# Nanobody variants against a bacterial OmpR/PhoB-type domain

The target was a bacterial OmpR/PhoB-type domain-containing protein.

Target sequence: MLSIFIDNIDRVLSRDQLLEITKGYNRDPFDRSIDICIGRLRKKIENDPASPVYLKKIWGSGYLFTAGK

Starting nanobody, numbered sequentially along the chain: QVQLVESGGGSAQPGGSLRLSCAVSGSISEVLLAGWFRQAPGKQRELVARINALNGRINYADSVKGRFTISRDNGWNTVYLQSNSLKPEDSAVYYCNVLAINSGTGSIPHYWGQGTQVTVSS

Backbone model:
Amino acid sequence: MLSIFIDNIDRVLSRDQLLEITKGYNRDPFDRSIDICIGRLRKKIENDPASPVYLKKIWGSGYLFTAGK
Amino acid sequence: QVQLVESGGGSAQPGGSLRLSCAVSGSISEVLLAGWFRQAPGKQRELVARINALNGRINYADSVKGRFTISRDNGWNTVYLQSNSLKPEDSAVYYCNVLAINSGTGSIPHYWGQGTQVTVSS
Repeated sequence: MLSIFIDNIDRVLSRDQLLEITKGYNRDPFDRSIDICIGRLRKKIENDPASPVYLKKIWGSGYLFTAGK
Repeated sequence: QVQLVESGGGSAQPGGSLRLSCAVSGSISEVLLAGWFRQAPGKQRELVARINALNGRINYADSVKGRFTISRDNGWNTVYLQSNSLKPEDSAVYYCNVLAINSGTGSIPHYWGQGTQVTVSS
């Protein structure tokens, strides 16, 4: 999953875009598989996964990977 | 500490070639993304080429496709830009950029070089 965000650095990826890239994996309407994958990725790359600085949720839009400033 | 040092810039005639190199050194545990940017006077810095180190995918700006080739050594200690068929509009300061995990801090910053000038005569 990290390689997908690196391909799209500084671009918001919607849940639908993430599902399409991963071949529409999750049939759950809330797409909990994507959220679980994001949570696992944050545990690997964030100092504090509860206050992420690299892998951010953009409410109503999706997820963003950025290196920050 | 991490240091990026560009070399290989200089003057060229139209249609000529230059090979840019970026030496990467310091406390890096993993390179995630490596690339070249350029900035001409009065213009914004623009992406020229980049490699996703996790999957090998390469992207080029439309203005350089077929003329420029980005590459690297196996250890990501050096990133290259082979710049062929040079045009006056390629004249700019070229910057190496790496997104990498700092082995000392675990942070994931962008690292930038000081830049190297490429000048193609008109």

All structures and binding outcomes described here were computed, not measured.

## CDR3 and its surroundings

The first variant combined L99F and T105I in the binder's CDR3. L99 had lightly brushed target I6, I9, F65 and A67, while T105 had no stable contact. The variant probably bound far worse than the starting design, which remained the baseline. It could not be placed reliably on the target. A phenyl ring may have been too bulky at position 99, although the changes were not separated.

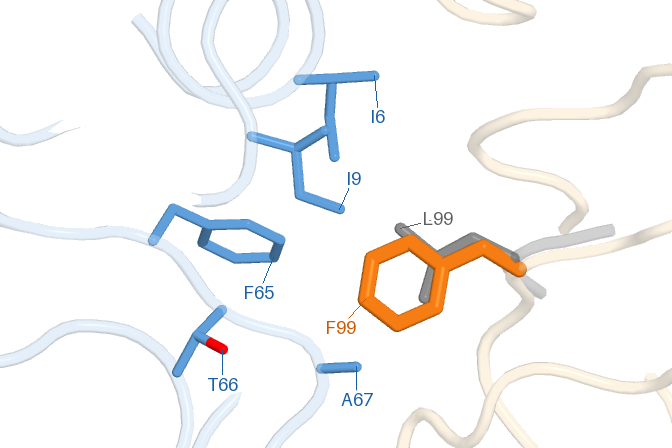
L99F near target I6, I9, F65 and A67, with the old side chain in gray, the new one in orange and target residues in blue. Here and below, any dashes link polar atoms that lie close in one sampled model; the text follows the consensus of the predictions, so the two can differ.

I108A and P109E altered adjacent CDR3 residues. I108 had rested against target Y54 and hydrogen-bonded to it through the backbone, and P109 had grazed target A67. This variant lost much of its predicted affinity and was set aside. Its binding position was uncertain. Alanine could have given up packing on the tyrosine, or removing proline could have loosened the loop.

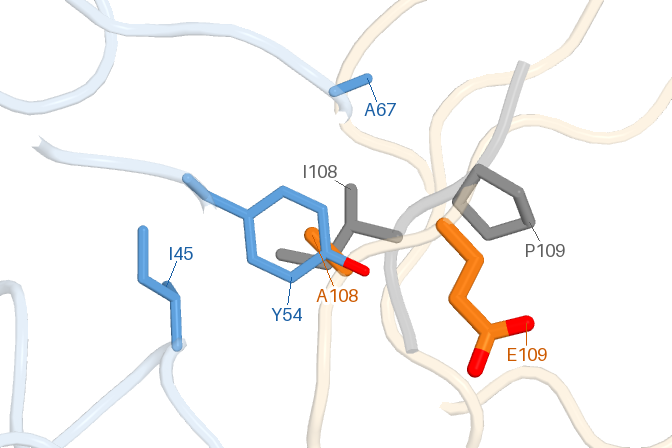
I108A and P109E with target I45, Y54 and A67.

L99G, made alone, removed the side chain lying near target I6, I9, F65 and A67. In the model, it appeared to leave the binder much worse at binding, and it was dropped. No dependable complex emerged. Despite its light contacts, the leucine may have filled space beside these nonpolar residues or supported CDR3, which flexible glycine would do poorly.

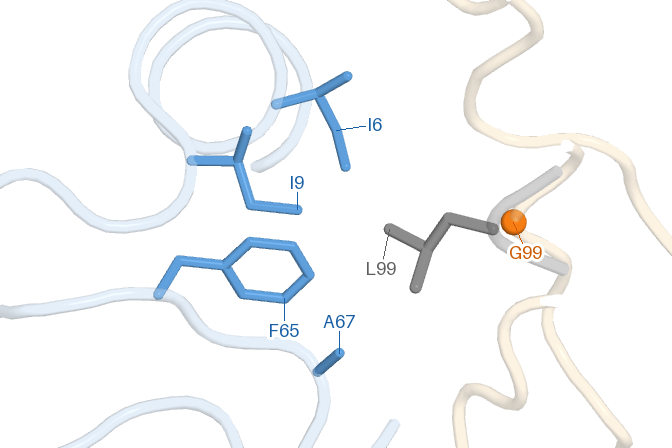
L99G with target I6, I9, F65 and A67.

L99F was next paired with L54S in CDR2, where the binder's L54 had packed against L2 and S3 of a target helix. Predicted binding was lower, and the baseline stood. The binding mode was again unresolved. Serine offers little nonpolar surface to target L2, but L99F, now present in both a plain and a large loss, was also a candidate cause.

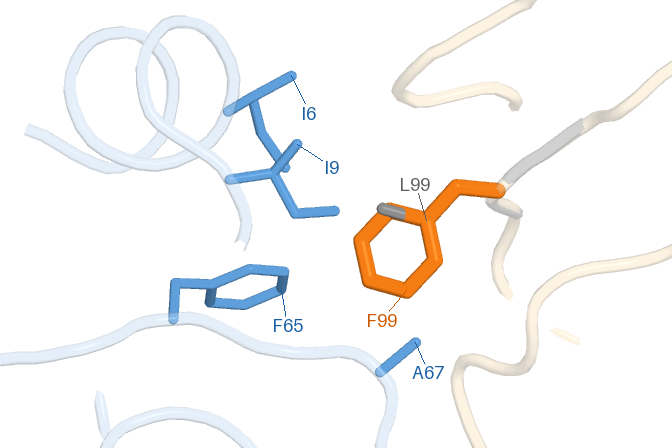
L99F with target I6, I9, F65 and A67, the variant laid onto the baseline's pose.

P109E was then made by itself, replacing the proline that skimmed target A67. Incorporating it was predicted to boost affinity, and this variant became the baseline. E109 made no lasting contact, so the gain had no direct explanation, though releasing the proline may have let CDR3 settle differently. The result pointed to I108A as the likely source of the earlier paired loss.

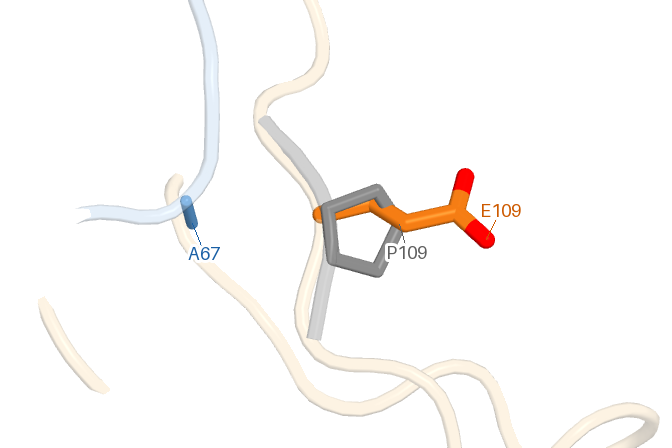
P109E beside target A67.

## CDR2 at the target's N-terminal helix

N52W in CDR2 was combined with H110Q in CDR3. N52 had packed on target I6 and hydrogen-bonded to target D7 and the backbone of S3, while H110 had lain against target A67 and K69. Once these changes were introduced, the binder was predicted to be far weaker, and neither was kept. The model gave no trustworthy arrangement. Tryptophan probably could not reproduce the compact amide's bonds, though losing the histidine ring may also have mattered.

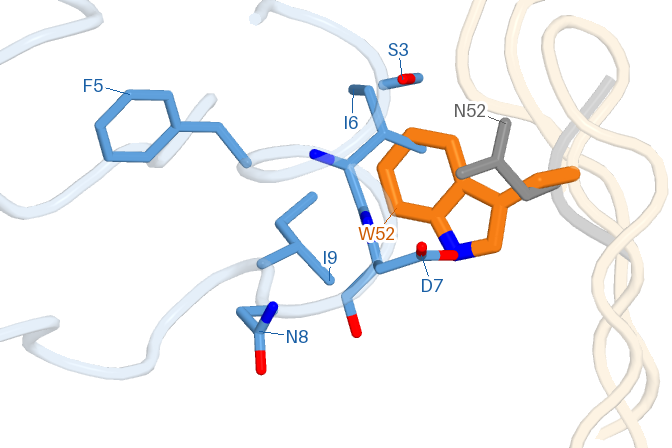
N52W with target S3, I6, D7 and their neighbors, the variant laid onto the baseline's pose.

Another variant carried N52M, R57F and I108S. In the baseline, N52 bonded to the helix, R57 of CDR2 formed a salt bridge with target D7, and I108 packed against target I45, Y54 and F65. The variant probably bound much worse and was discarded. Its placement was unreliable. It put nonpolar groups in place of partners for D7 and a small polar group at a hydrophobic contact, and any of these could have been costly.

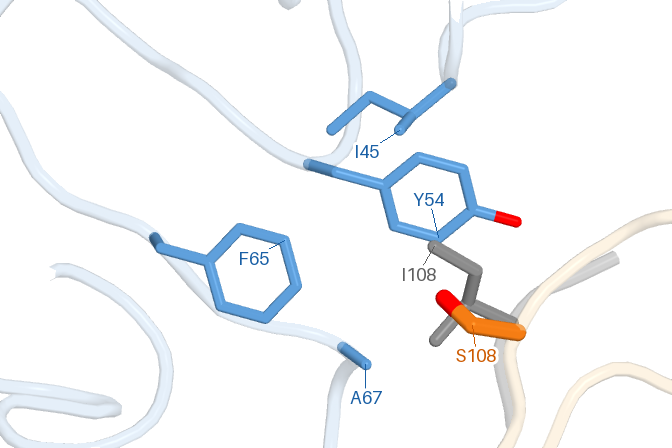
I108S with target I45, Y54, F65 and A67, the variant laid onto the baseline's pose.

N52T changed only the asparagine that contacted target S3, I6 and D7. The binder suffered a large predicted loss of affinity, so N52 was retained. No convincing complex was found. Threonine is polar but shorter and branched near the backbone, which suggested that the site needed the reach and hydrogen-bonding geometry of asparagine. That reading also fitted the tryptophan and methionine variants.

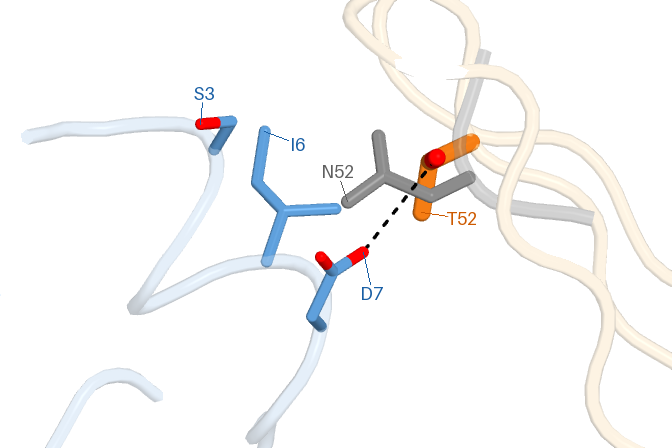
N52T with target S3, I6 and D7.

## Nonpolar contacts of CDR3 and CDR2

L99W placed a large aromatic side chain where leucine had loosely met target I6, I9, F65 and A67. In the model, it left the binder far worse at binding, and it was not carried forward. The variant had no well-defined position on the target. Since glycine had also lowered predicted binding, the site seemed to accept only a narrow range of sizes or shapes.

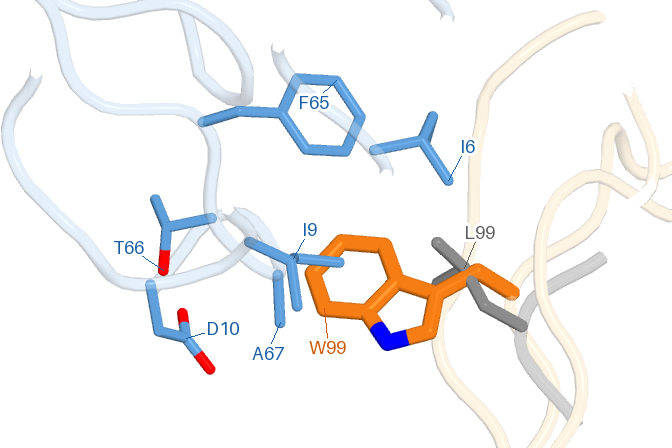
L99W with target I6, I9, F65, A67 and their neighbors.

L99I and I108L exchanged isomers at two CDR3 positions. L99 had sat at that same nonpolar patch, and I108 against target I45, Y54 and F65. Predicted binding was much lower, leaving the baseline unchanged. The complex could not be modelled with confidence. Size and hydrophobicity were conserved, so branching probably mattered at one or both positions.

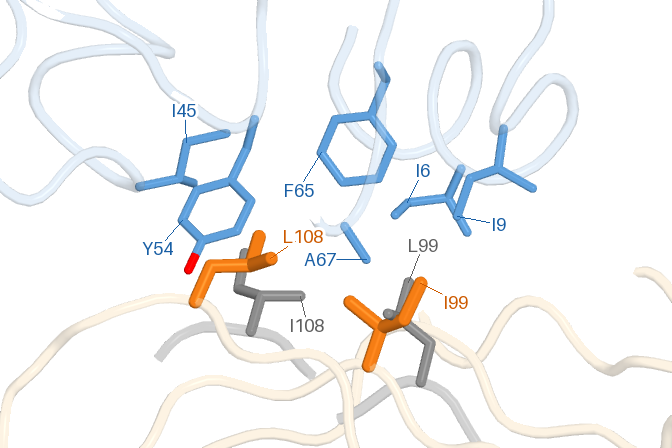
I108L and L99I with target I6, I9, I45, Y54, F65 and A67.

N52L and L54D were combined with S107F in CDR3. N52 had bonded to target S3 and D7, L54 had covered target L2 and S3, and S107 had just reached target Y54. Incorporating the set was predicted to reduce affinity sharply, and it was abandoned. No credible binding mode remained. Leucine lacks the amide's hydrogen bonds, and aspartate would bring charge beside nonpolar L2, but the individual effects were unknown.

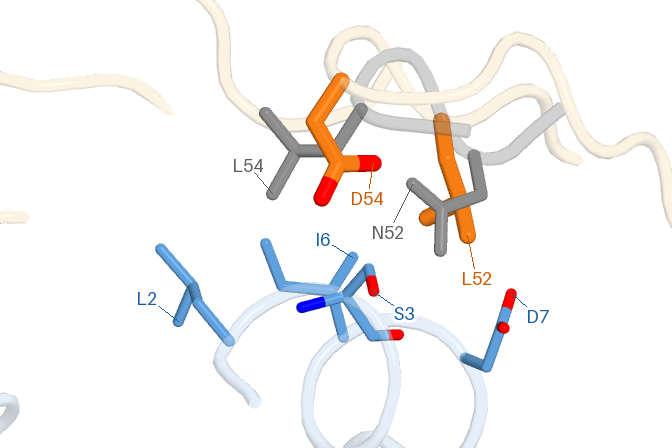
N52L and L54D with target L2, S3, I6 and D7.

## CDR1 and the middle of CDR3

L32W in CDR1 was introduced with G106Y and S107I in CDR3. L32 had packed on target I6, G106 had no stable contact, and S107 had brushed target Y54. With these changes the binder was predicted to be tighter, and all entered the baseline.

W32 spanned target L2, I6, I45 and F65. Y106 made no persistent contact, and I107 only grazed target Y54. Elsewhere, the binder's L54 gained packing on I6, while I108 lost I45. The broad indole ring covering a hydrophobic patch was the most plausible explanation, although it was not tested alone.

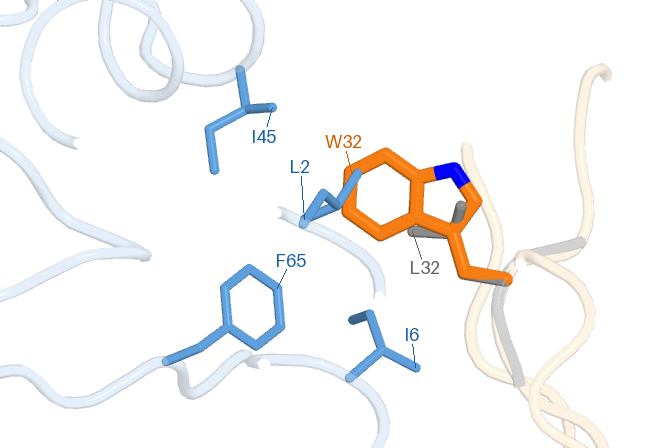
L32W with target L2, I6, I45 and F65.

The next variant combined the reversion W32L with G104I and I108M. W32 had covered target L2, I6, I45 and F65, G104 in CDR3 had no stable contact, and I108 had packed on and hydrogen-bonded to target Y54. It probably bound far worse, and the baseline was kept.

L32 made only marginal contact with I6, and the binder's L54 lost its packing there. I104 found no steady partner, while M108 preserved the interactions with Y54 and added F65. The contacts implicated the missing tryptophan, without excluding effects of the other changes on CDR3 shape.

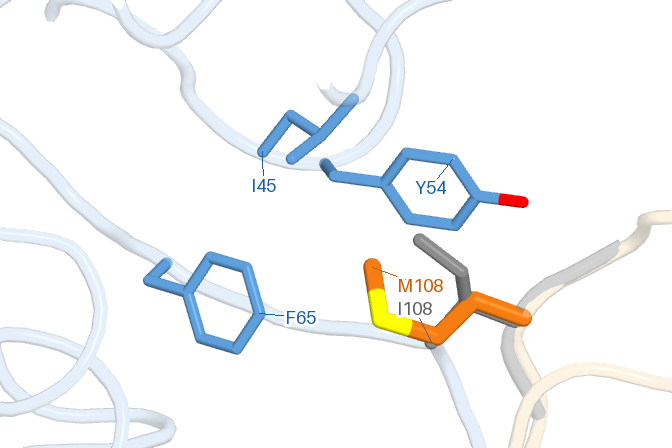
I108M with target I45, Y54 and F65.

## Around target D7 and I45

L54G and N55E changed neighboring CDR2 residues. L54 had packed against target L2, S3 and I6, and N55 had rested on S3 while hydrogen-bonding to D7. The variant lost a large amount of predicted affinity and was not pursued. Its position on the target was indeterminate. Glycine removed a nonpolar side chain, and glutamate may have repelled D7, so either change could have been responsible.

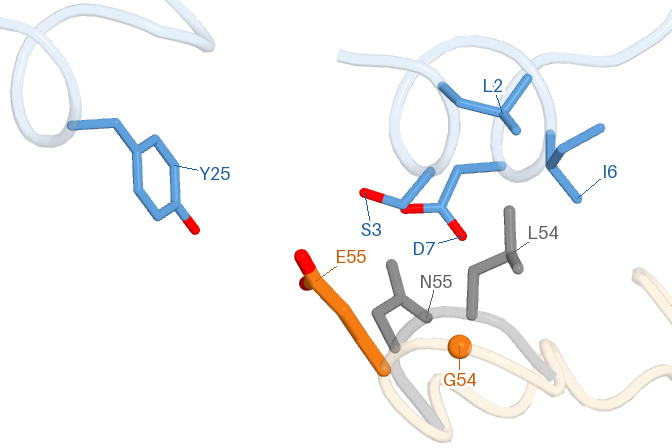
N55E and L54G with target L2, S3, I6, D7 and Y25, the variant laid onto the baseline's pose.

R50K in CDR2 was paired with T105P in CDR3. R50 had only brushed target I9 in this baseline, and T105 had no stable contact. In the model, the pair appeared to leave the binder better at binding, and the variant became the baseline.

K50 hydrogen-bonded to the backbone of target D7, as R50 had in the starting design. P105 made no lasting contact, but Y106 now packed on target I45 and bonded to its backbone, and E109 lay against target K69. Lysine may have fitted its site better, and proline may have steadied CDR3, but their contributions were not separated.

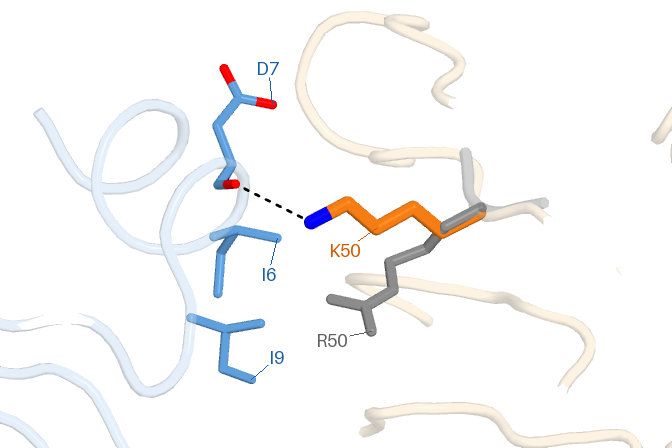
R50K with target I6, D7 and I9.

R57Y was combined with Y106H. R57 had packed against target D7 and formed a salt bridge with it, while Y106 had packed on and hydrogen-bonded to target I45. Predicted binding was far lower, and neither change was adopted. Y57 merely grazed D7, H106 only skimmed target N47, and E109 lost its contact with K69. Neutral tyrosine could not supply the charge pair, and histidine was probably too short to hold I45, so both may have contributed.

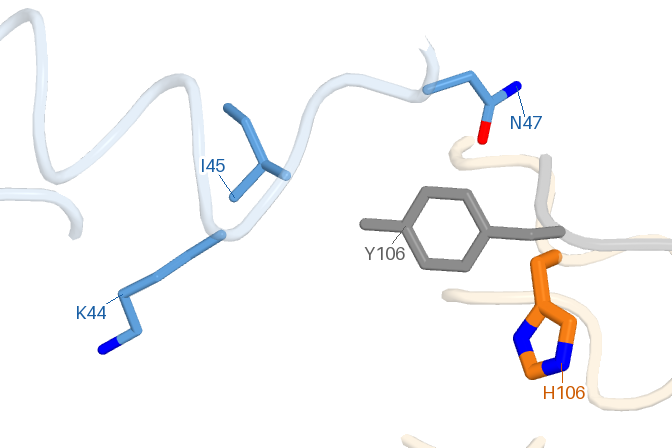
Y106H with target K44, I45 and N47.

## The resulting interface

The best design carried L32W, R50K, T105P, G106Y, S107I and P109E. It was predicted to bind far better than the starting nanobody, with a confidently modelled interface.

Final sequence: QVQLVESGGGSAQPGGSLRLSCAVSGSISEVWLAGWFRQAPGKQRELVAKINALNGRINYADSVKGRFTISRDNGWNTVYLQSNSLKPEDSAVYYCNVLAINSGPYIIEHYWGQGTQVTVSS

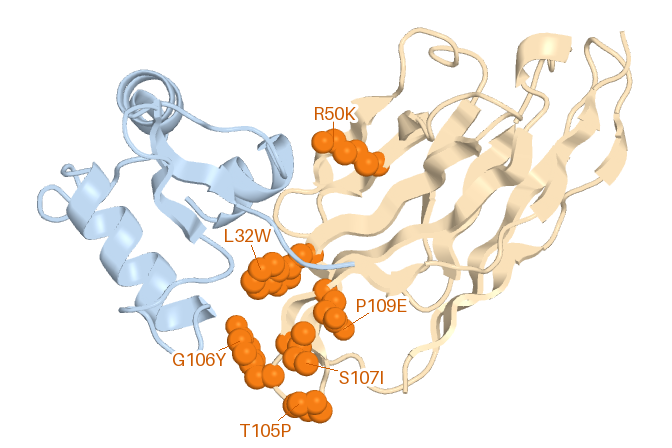
The whole final complex, with the target in pale blue, the binder in pale orange and side chains that differ from the start as orange spheres.

Overall, the predictions favored broad nonpolar cover of target L2, I6, I45 and F65, supplied by a large aromatic at binder position 32 alongside L33 and L54. Target D7 was best served by hydrogen-bond donors and positive charge: N52 and N55, the R57 salt bridge, and K50 at its backbone. In CDR3, the favored arrangement placed L99 on target F65, Y106 on target I45 and I108 on target Y54. E109, H110 and framework W112 engaged the target's tail from A67 to K69.

The clearest changes to avoid were glycine or tryptophan at binder position 99 and threonine at 52, each unfavorable alone, while proline at 109 fared worse than glutamate. Evidence from combined changes also argued against other replacements of N52, L99 or I108, small or polar residues at 54, acidic groups near target D7, and giving up W32, R57 or Y106.